Interviewer: The site on this bacterial OmpA family protein mixes hydrophobic side chains with acidic and basic ones, across helices and a strand. How does a nanobody cover the greasy parts while accommodating the charges?

The target: MKPDGAKILDRLVEFLNQNPDKRVELEGHADWIGTEKYNQGLSERRAASVRNYLVKKGINLNRITTRGFGELKPIADNKTREGRAKNRRVEVKVR

The starting nanobody: QVQLVESGGGLAKPGGSLRLSCVATGTTRRLDKAGWYRQAPGKDRELVAEIDSGGSTNYADSVKGRFTISRDDAKNAVYLQMSDLKSEDTAVYYCNIKILVRSARYRLYYEYWGQGTRVTVSS

Backbone model:
Amino acid sequence: MKPDGAKILDRLVEFLNQNPDKRVELEGHADWIGTEKYNQGLSERRAASVRNYLVKKGINLNRITTRGFGELKPIADNKTREGRAKNRRVEVKVR
Amino acid sequence: QVQLVESGGGLAKPGGSLRLSCVATGTTRRLDKAGWYRQAPGKDRELVAEIDSGGSTNYADSVKGRFTISRDDAKNAVYLQMSDLKSEDTAVYYCNIKILVRSARYRLYYEYWGQGTRVTVSS
Repeated sequence: MKPDGAKILDRLVEFLNQNPDKRVELEGHADWIGTEKYNQGLSERRAASVRNYLVKKGINLNRITTRGFGELKPIADNKTREGRAKNRRVEVKVR
Repeated sequence: QVQLVESGGGLAKPGGSLRLSCVATGTTRRLDKAGWYRQAPGKDRELVAEIDSGGSTNYADSVKGRFTISRDDAKNAVYLQMSDLKSEDTAVYYCNIKILVRSARYRLYYEYWGQGTRVTVSS
């Protein structure tokens, strides 16, 4: 059985197929554990993982922009486990 | 797909009040973060106010003490109460919503914008 992660990305694929003039910006983020350099790379890889799935499903690469922000854009308190989990994320911006 | 329906804009006099509303349709998911941005002609879009799922708020300095953001999770709605309006508040106001979709492997924040509602403050 496939994890439900593929299903949430399949909804994005379906939307992009139905709206061929739209593009997507994928912004990767990390929590503060580790160095800034490590977290920059991690955040970039996190965004790239989503991009690679979209490309695998047939979305043209020129419709996808990725960027990593490392740990520098937290949305929750890095001092708590729950906050760090929220910071480990990809922001999906459809344009 | 998710759509944001904004209302409550219009014409006000200096010192007056308006209340903006933003209702997210097309989803049963809870709003994770919501806010209002504004854009005056010829200027960049700027944050006015935002509120997270825990109720914590953040305001631009130019509106502190005059504007109040609130949310109603049962309606998937976000409100901006604007008081003591000034000509400098004239702008198109845009609702911004983030919705968290998560699984074991992915934590994705989908960002949505409203179409904008115009606020004009003039004597």

Designer: Initially its CDR3 loop pairs backbones with the strand at target V90 and V92, and packs against target I8 and L9. All structures and outcomes here are computed predictions, not laboratory measurements. Numbering is sequential along each chain, with no antibody scheme, and mutations are always in the binder.

Interviewer: How do Y to L at position 109 and Y to D at position 110, both in CDR3, alter the interaction?

Designer: The predicted interaction is diminished, so the starting design stays. Binder Y109 lies on target I75, R89 and E91, and binder Y110 on target L12 and V92. Without both rings no reliable pose emerges, and neither mutation can be singled out.

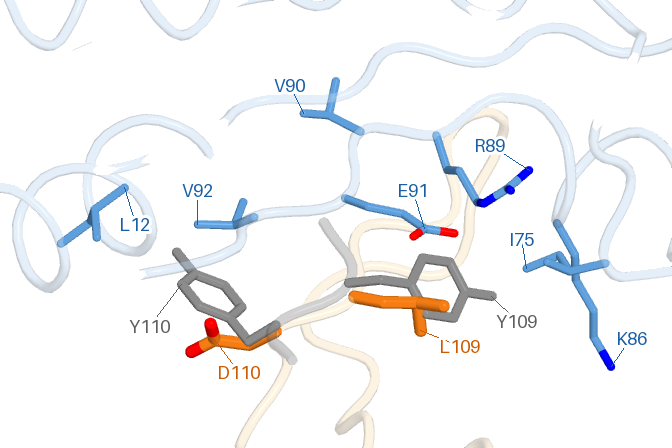
Y to L at position 109 and Y to D at position 110, overlaid on the earlier pose near target L12, I75 and V92, with old side chains gray, new ones orange and target residues blue. In every panel, a dashed line is a polar contact in that particular model; the text counts only contacts that most of the models share.

Interviewer: Does Y to P at position 110, alone, enhance binding?

Designer: Yes, greatly in the prediction, making this the best design so far. Proline gives up the tyrosine's packing on target L12 and hydrogen bond to target I8's backbone, only grazing target I8 and V92. But the pose shifts. In CDR1, binder R29 leaves the like-charged target R11 for a salt bridge with target D4, and binder D32 bridges to target K86. That better charge matching may explain the gain.

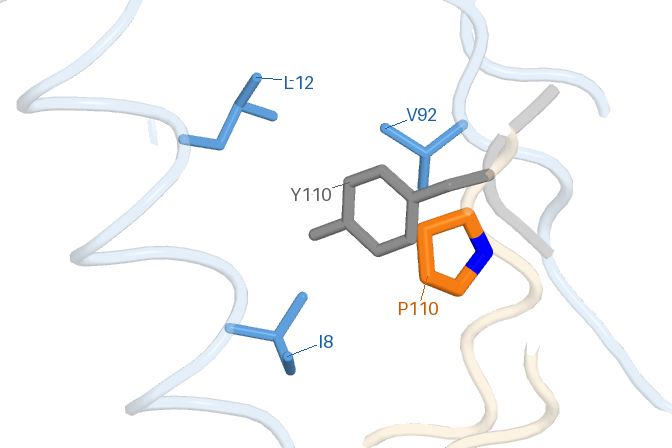
Y to P at position 110, with target I8, L12 and V92.

Interviewer: Is V to D at position 101, in CDR3, bad news?

Designer: Yes, predicted binding suffers badly. Valine packs on target D4 and I8, while aspartate keeps only I8, and binder R29 loses its salt bridge. An acid beside target D4 probably repels it.

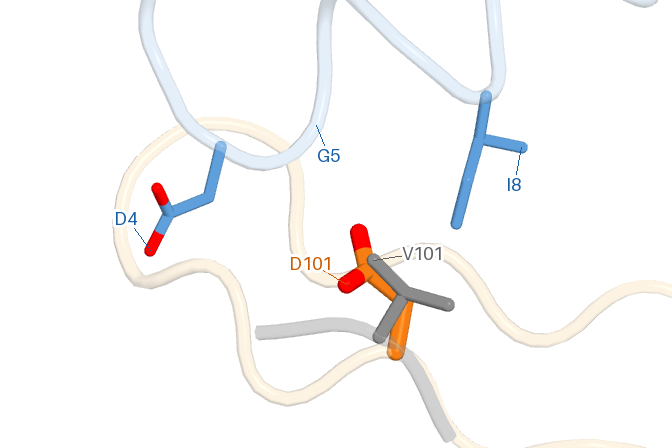
V to D at position 101, with target D4, G5 and I8.

Interviewer: What is the impact of K to E at position 98 with R to L at position 105?

Designer: Predicted binding strength falls sharply, with no dependable pose. Neither original CDR3 residue touches the target steadily, so the contacts don't explain it.

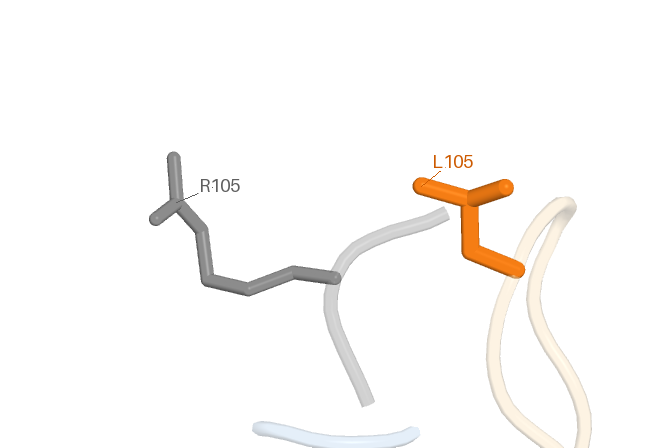
R to L at position 105, overlaid on the earlier pose, with no target residue close enough to draw.

Interviewer: How does the interaction respond to V to D at position 101 with S to A at position 103?

Designer: It is predicted to be much diminished, and the pose becomes uncertain. Binder S103, in CDR3, only brushes target P3 and G5. The aspartate is damaging by itself, so this round says little about alanine.

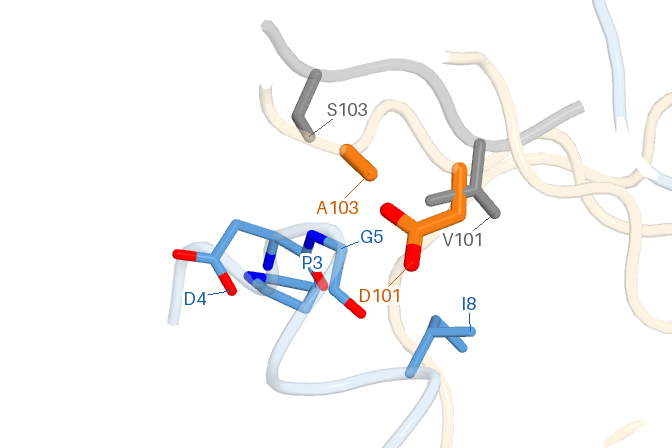
V to D at position 101 and S to A at position 103, with target P3, D4, G5 and I8.

Interviewer: Does S to A at position 103 with L to I at position 108 enhance binding?

Designer: Yes, in the prediction, and this becomes the best design so far. Binder A103 makes a backbone hydrogen bond with target K2. Binder I108, also in CDR3, keeps target G5 and L9 but releases I8 and V50. Binder R102 and R105 gain hydrogen bonds through their backbones to target G5 and R46, respectively. The loop seems to settle better, though the credit belongs to the pair.

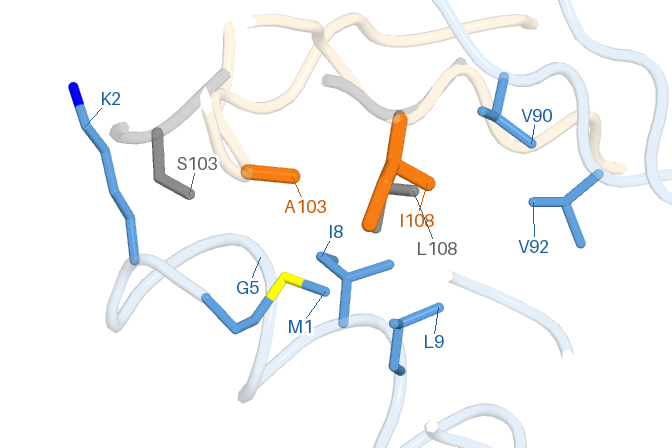
S to A at position 103 and L to I at position 108, with target K2, G5, I8 and L9.

Interviewer: Do R to Q at position 102 and Y to R at position 112, in CDR3, spell trouble?

Designer: Yes, modelled binding suffers heavily, and no placement is trustworthy. Binder R102 packs on target K2 despite their like charges, and binder Y112 skims target I8. Removing that repulsion might seem helpful, but the contacts leave the loss unexplained.

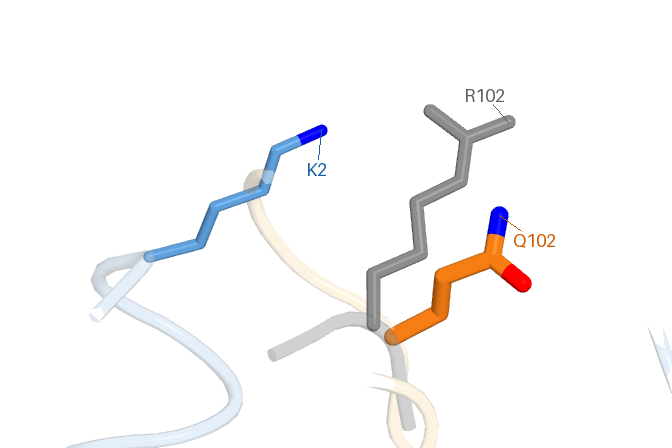
R to Q at position 102, overlaid on the earlier pose beside target K2.

Interviewer: What do L to N at position 100 and R to E at position 102 do to binding strength?

Designer: It decreases in the prediction. Binder E102 gains a salt bridge with target K2. However, asparagine loses the CDR3 leucine's packing on target K86, and binder D32 loses its bridge to that lysine. Holding target K86 may matter more than the new charge pair.

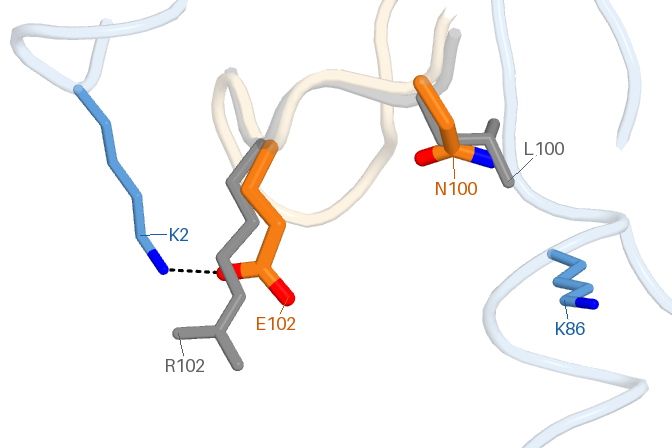
L to N at position 100 and R to E at position 102, with target K2 and K86.

Interviewer: How do Y to V at position 109 and E to K at position 111 alter the interaction?

Designer: The computed interaction is greatly diminished. Valine preserves the strand pairing but no longer reaches target I75. Binder E111, in CDR3, lightly touches target V92 and K93, and lysine retains only the touch on V92. Shorter reach or a positive charge near target K93 could be responsible.

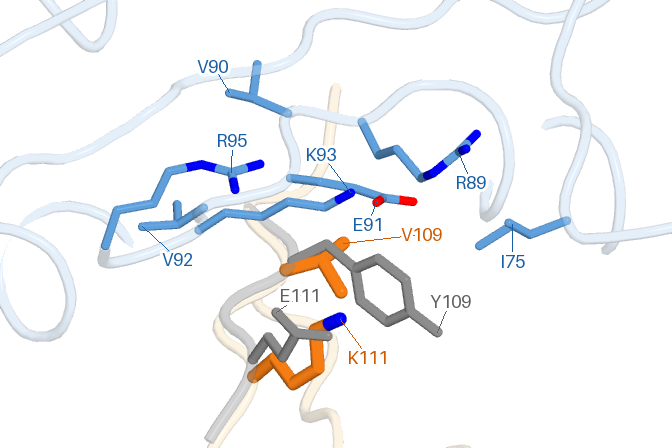
Y to V at position 109 and E to K at position 111, with target I75, V92 and K93.

Interviewer: Does R to E at position 105 with Y to S at position 106 improve binding?

Designer: No, predicted binding drops steeply. Binder Y106, in CDR3, packs on target R46, V50, R88 and V90, whereas serine keeps only R46. Binder E105 hardly meets target R46, losing the arginine's backbone hydrogen bond. I suspect the missing ring, though this round can't separate the two.

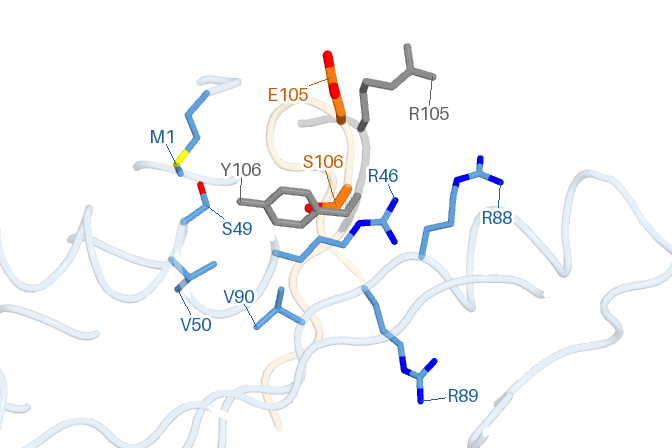
R to E at position 105 and Y to S at position 106, with target R46, V50, R88 and V90.

Interviewer: Is D to S at position 32, in CDR1, bad news?

Designer: Yes, predicted binding suffers. The salt bridge to target K86 disappears, and the neutral serine finds no steady partner. As a lone mutation, it is good evidence that this charge pair contributes.

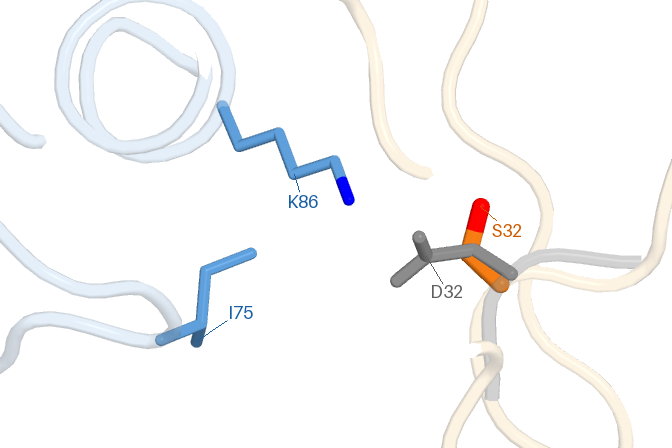
D to S at position 32, with target I75 and K86.

Interviewer: What is the impact of S to P at position 53, in CDR2, with V to S at position 101?

Designer: Expected binding strength decreases greatly. Proline has no hydroxyl and loses the hydrogen bond to target K86. Binder S101 keeps target I8 but not D4, and backbone bonds to target K2 and G5 vanish. This serine is uncharged, so repulsion may not be the only hazard there.

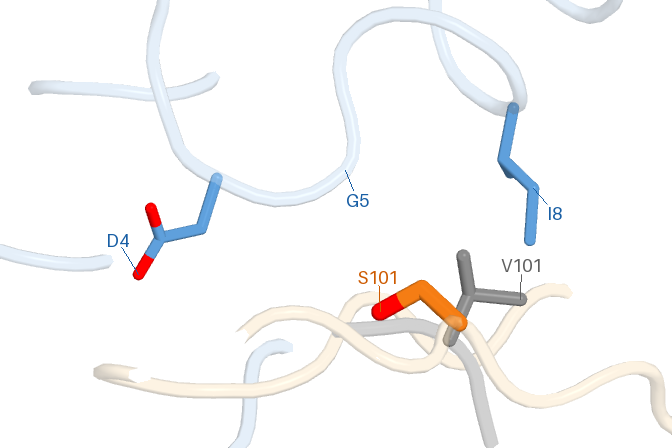
V to S at position 101, with target D4, G5 and I8.

Interviewer: How do L to V at position 100 and P to G at position 110 change the interaction?

Designer: It is predicted to weaken drastically, leaving no credible pose. Valine may be too short to replace leucine against target K86, and glycine may loosen a backbone that proline restrains. Either remains a guess.

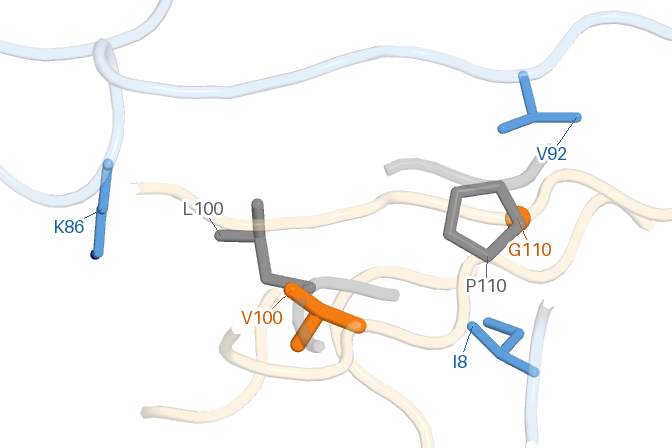
L to V at position 100 and P to G at position 110, with target I8, K86 and V92.

Interviewer: Does R to E at position 105 with Y to R at position 109 enhance binding?

Designer: Yes, predicted binding rises, and this is now the best design so far. Binder E105 forms a salt bridge with target R46. Binder R109 keeps the strand pairing, reaches target I75 and bridges to target E91, despite the like-charged target R89 nearby. Both suit their partners, so neither gets sole credit. Since the same glutamate is tolerated here, the earlier loss points more toward serine at binder position 106.

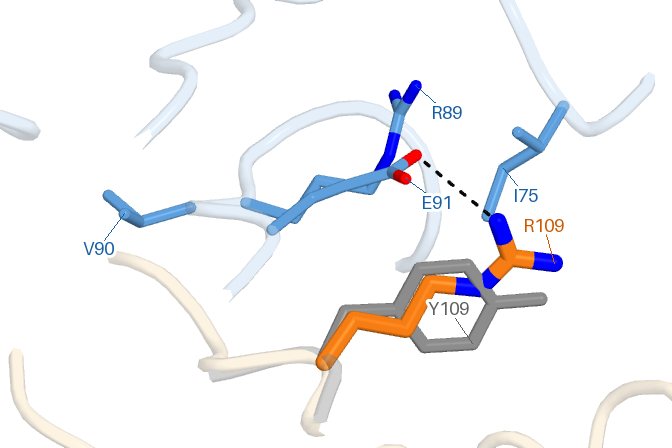
Y to R at position 109, with target I75, R89, V90 and E91.

Interviewer: Are D to Y at position 32 and R to W at position 107 bad news?

Designer: Yes, modelled binding suffers. Binder Y32 trades the salt bridge with target K86 for packing and hydrogen bonding at target I75. In CDR3, tryptophan keeps the arginine's backbone pairing with target R88 and V90, packs on target R89 and hydrogen bonds to target A85's backbone. These additions apparently don't repay the lost bridge, though tryptophan may carry its own cost.

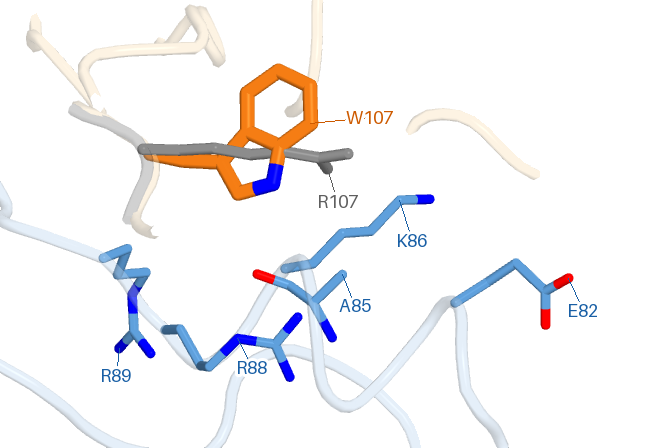
R to W at position 107, with target A85, K86, R88 and R89.

Interviewer: How do V to N at position 101 and E to Y at position 105 affect binding strength?

Designer: It plunges in the prediction, with no convincing pose. Asparagine puts a polar group where valine packs on target D4 and I8, and tyrosine removes the charge that pairs with target R46. Both could contribute.

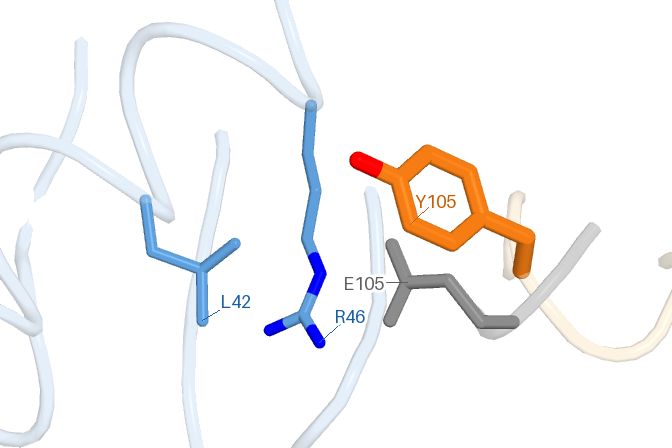
E to Y at position 105, overlaid on the earlier pose near target L42 and R46.

Interviewer: How do G to L at position 26 and D to G at position 32, in CDR1, alter the interaction?

Designer: The predicted interaction is diminished. Leucine adds only a glancing touch on target R11, where glycine has no steady contact. Binder G32 cannot bridge to target K86, which fits the other losses at this position.

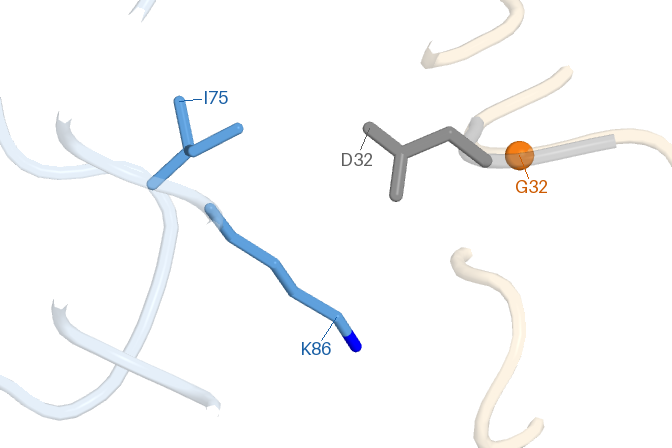
D to G at position 32, with target I75 and K86.

Interviewer: Does S to Q at position 53 with E to D at position 105 enhance binding?

Designer: No, predicted binding is essentially unaltered, so the best design so far stays. Glutamine still hydrogen bonds to target K86, and aspartate still bridges to target R46. Chemistry seems to count for more than length here.

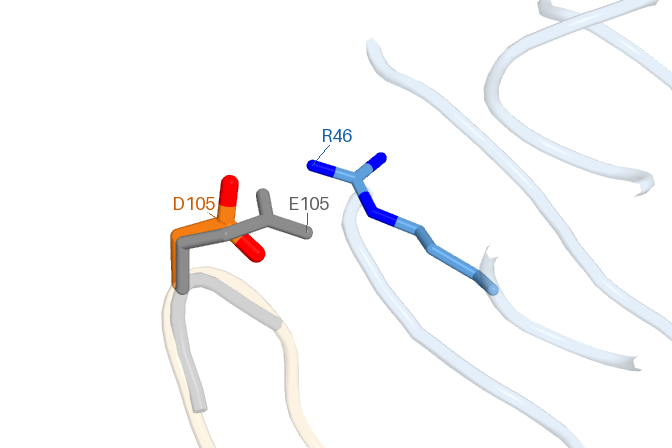
E to D at position 105, with target R46.

Interviewer: Which design is best overall?

Designer: The one carrying Y to P at position 110, S to A at position 103, L to I at position 108, R to E at position 105 and Y to R at position 109. It is predicted to bind far better than the start, with a confidently modelled interface.

Its sequence: QVQLVESGGGLAKPGGSLRLSCVATGTTRRLDKAGWYRQAPGKDRELVAEIDSGGSTNYADSVKGRFTISRDDAKNAVYLQMSDLKSEDTAVYYCNIKILVRAAEYRIRPEYWGQGTRVTVSS

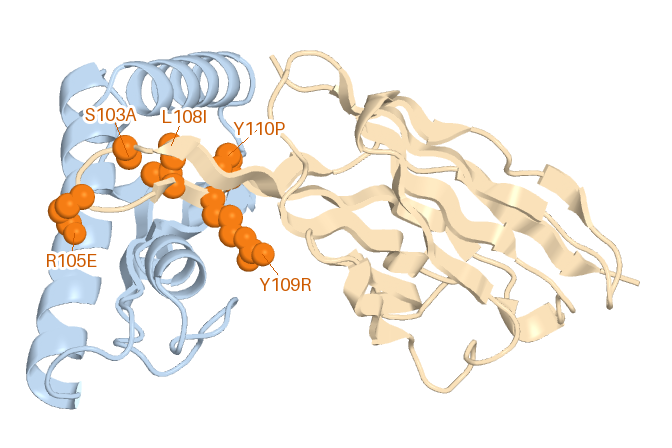
The whole final complex, target pale blue and binder pale orange, with side chains that differ from the start as orange spheres.

Interviewer: What does this target want from a binder?

Designer: The predictions favor a CDR3 whose backbone pairs with target R88, V90 and V92 through binder positions 107 and 109, with proline at 110. They favor hydrophobic packing from binder V101 and I108 around target I8, and an aromatic ring at binder 106 against target V50 and V90.

Around that core they favor matched charges: binder R29 with target D4, an acid at binder 105 with target R46, and a long basic side chain at binder 109 with target E91. Target K86 is best held by binder D32, L100 and a hydrogen-bonding side chain at 53.

They disfavor acidic or polar replacements for binder V101, losing the acid at binder 32, and shrinking binder 100, 106 or 109, although the evidence on shrinking comes only from paired mutations.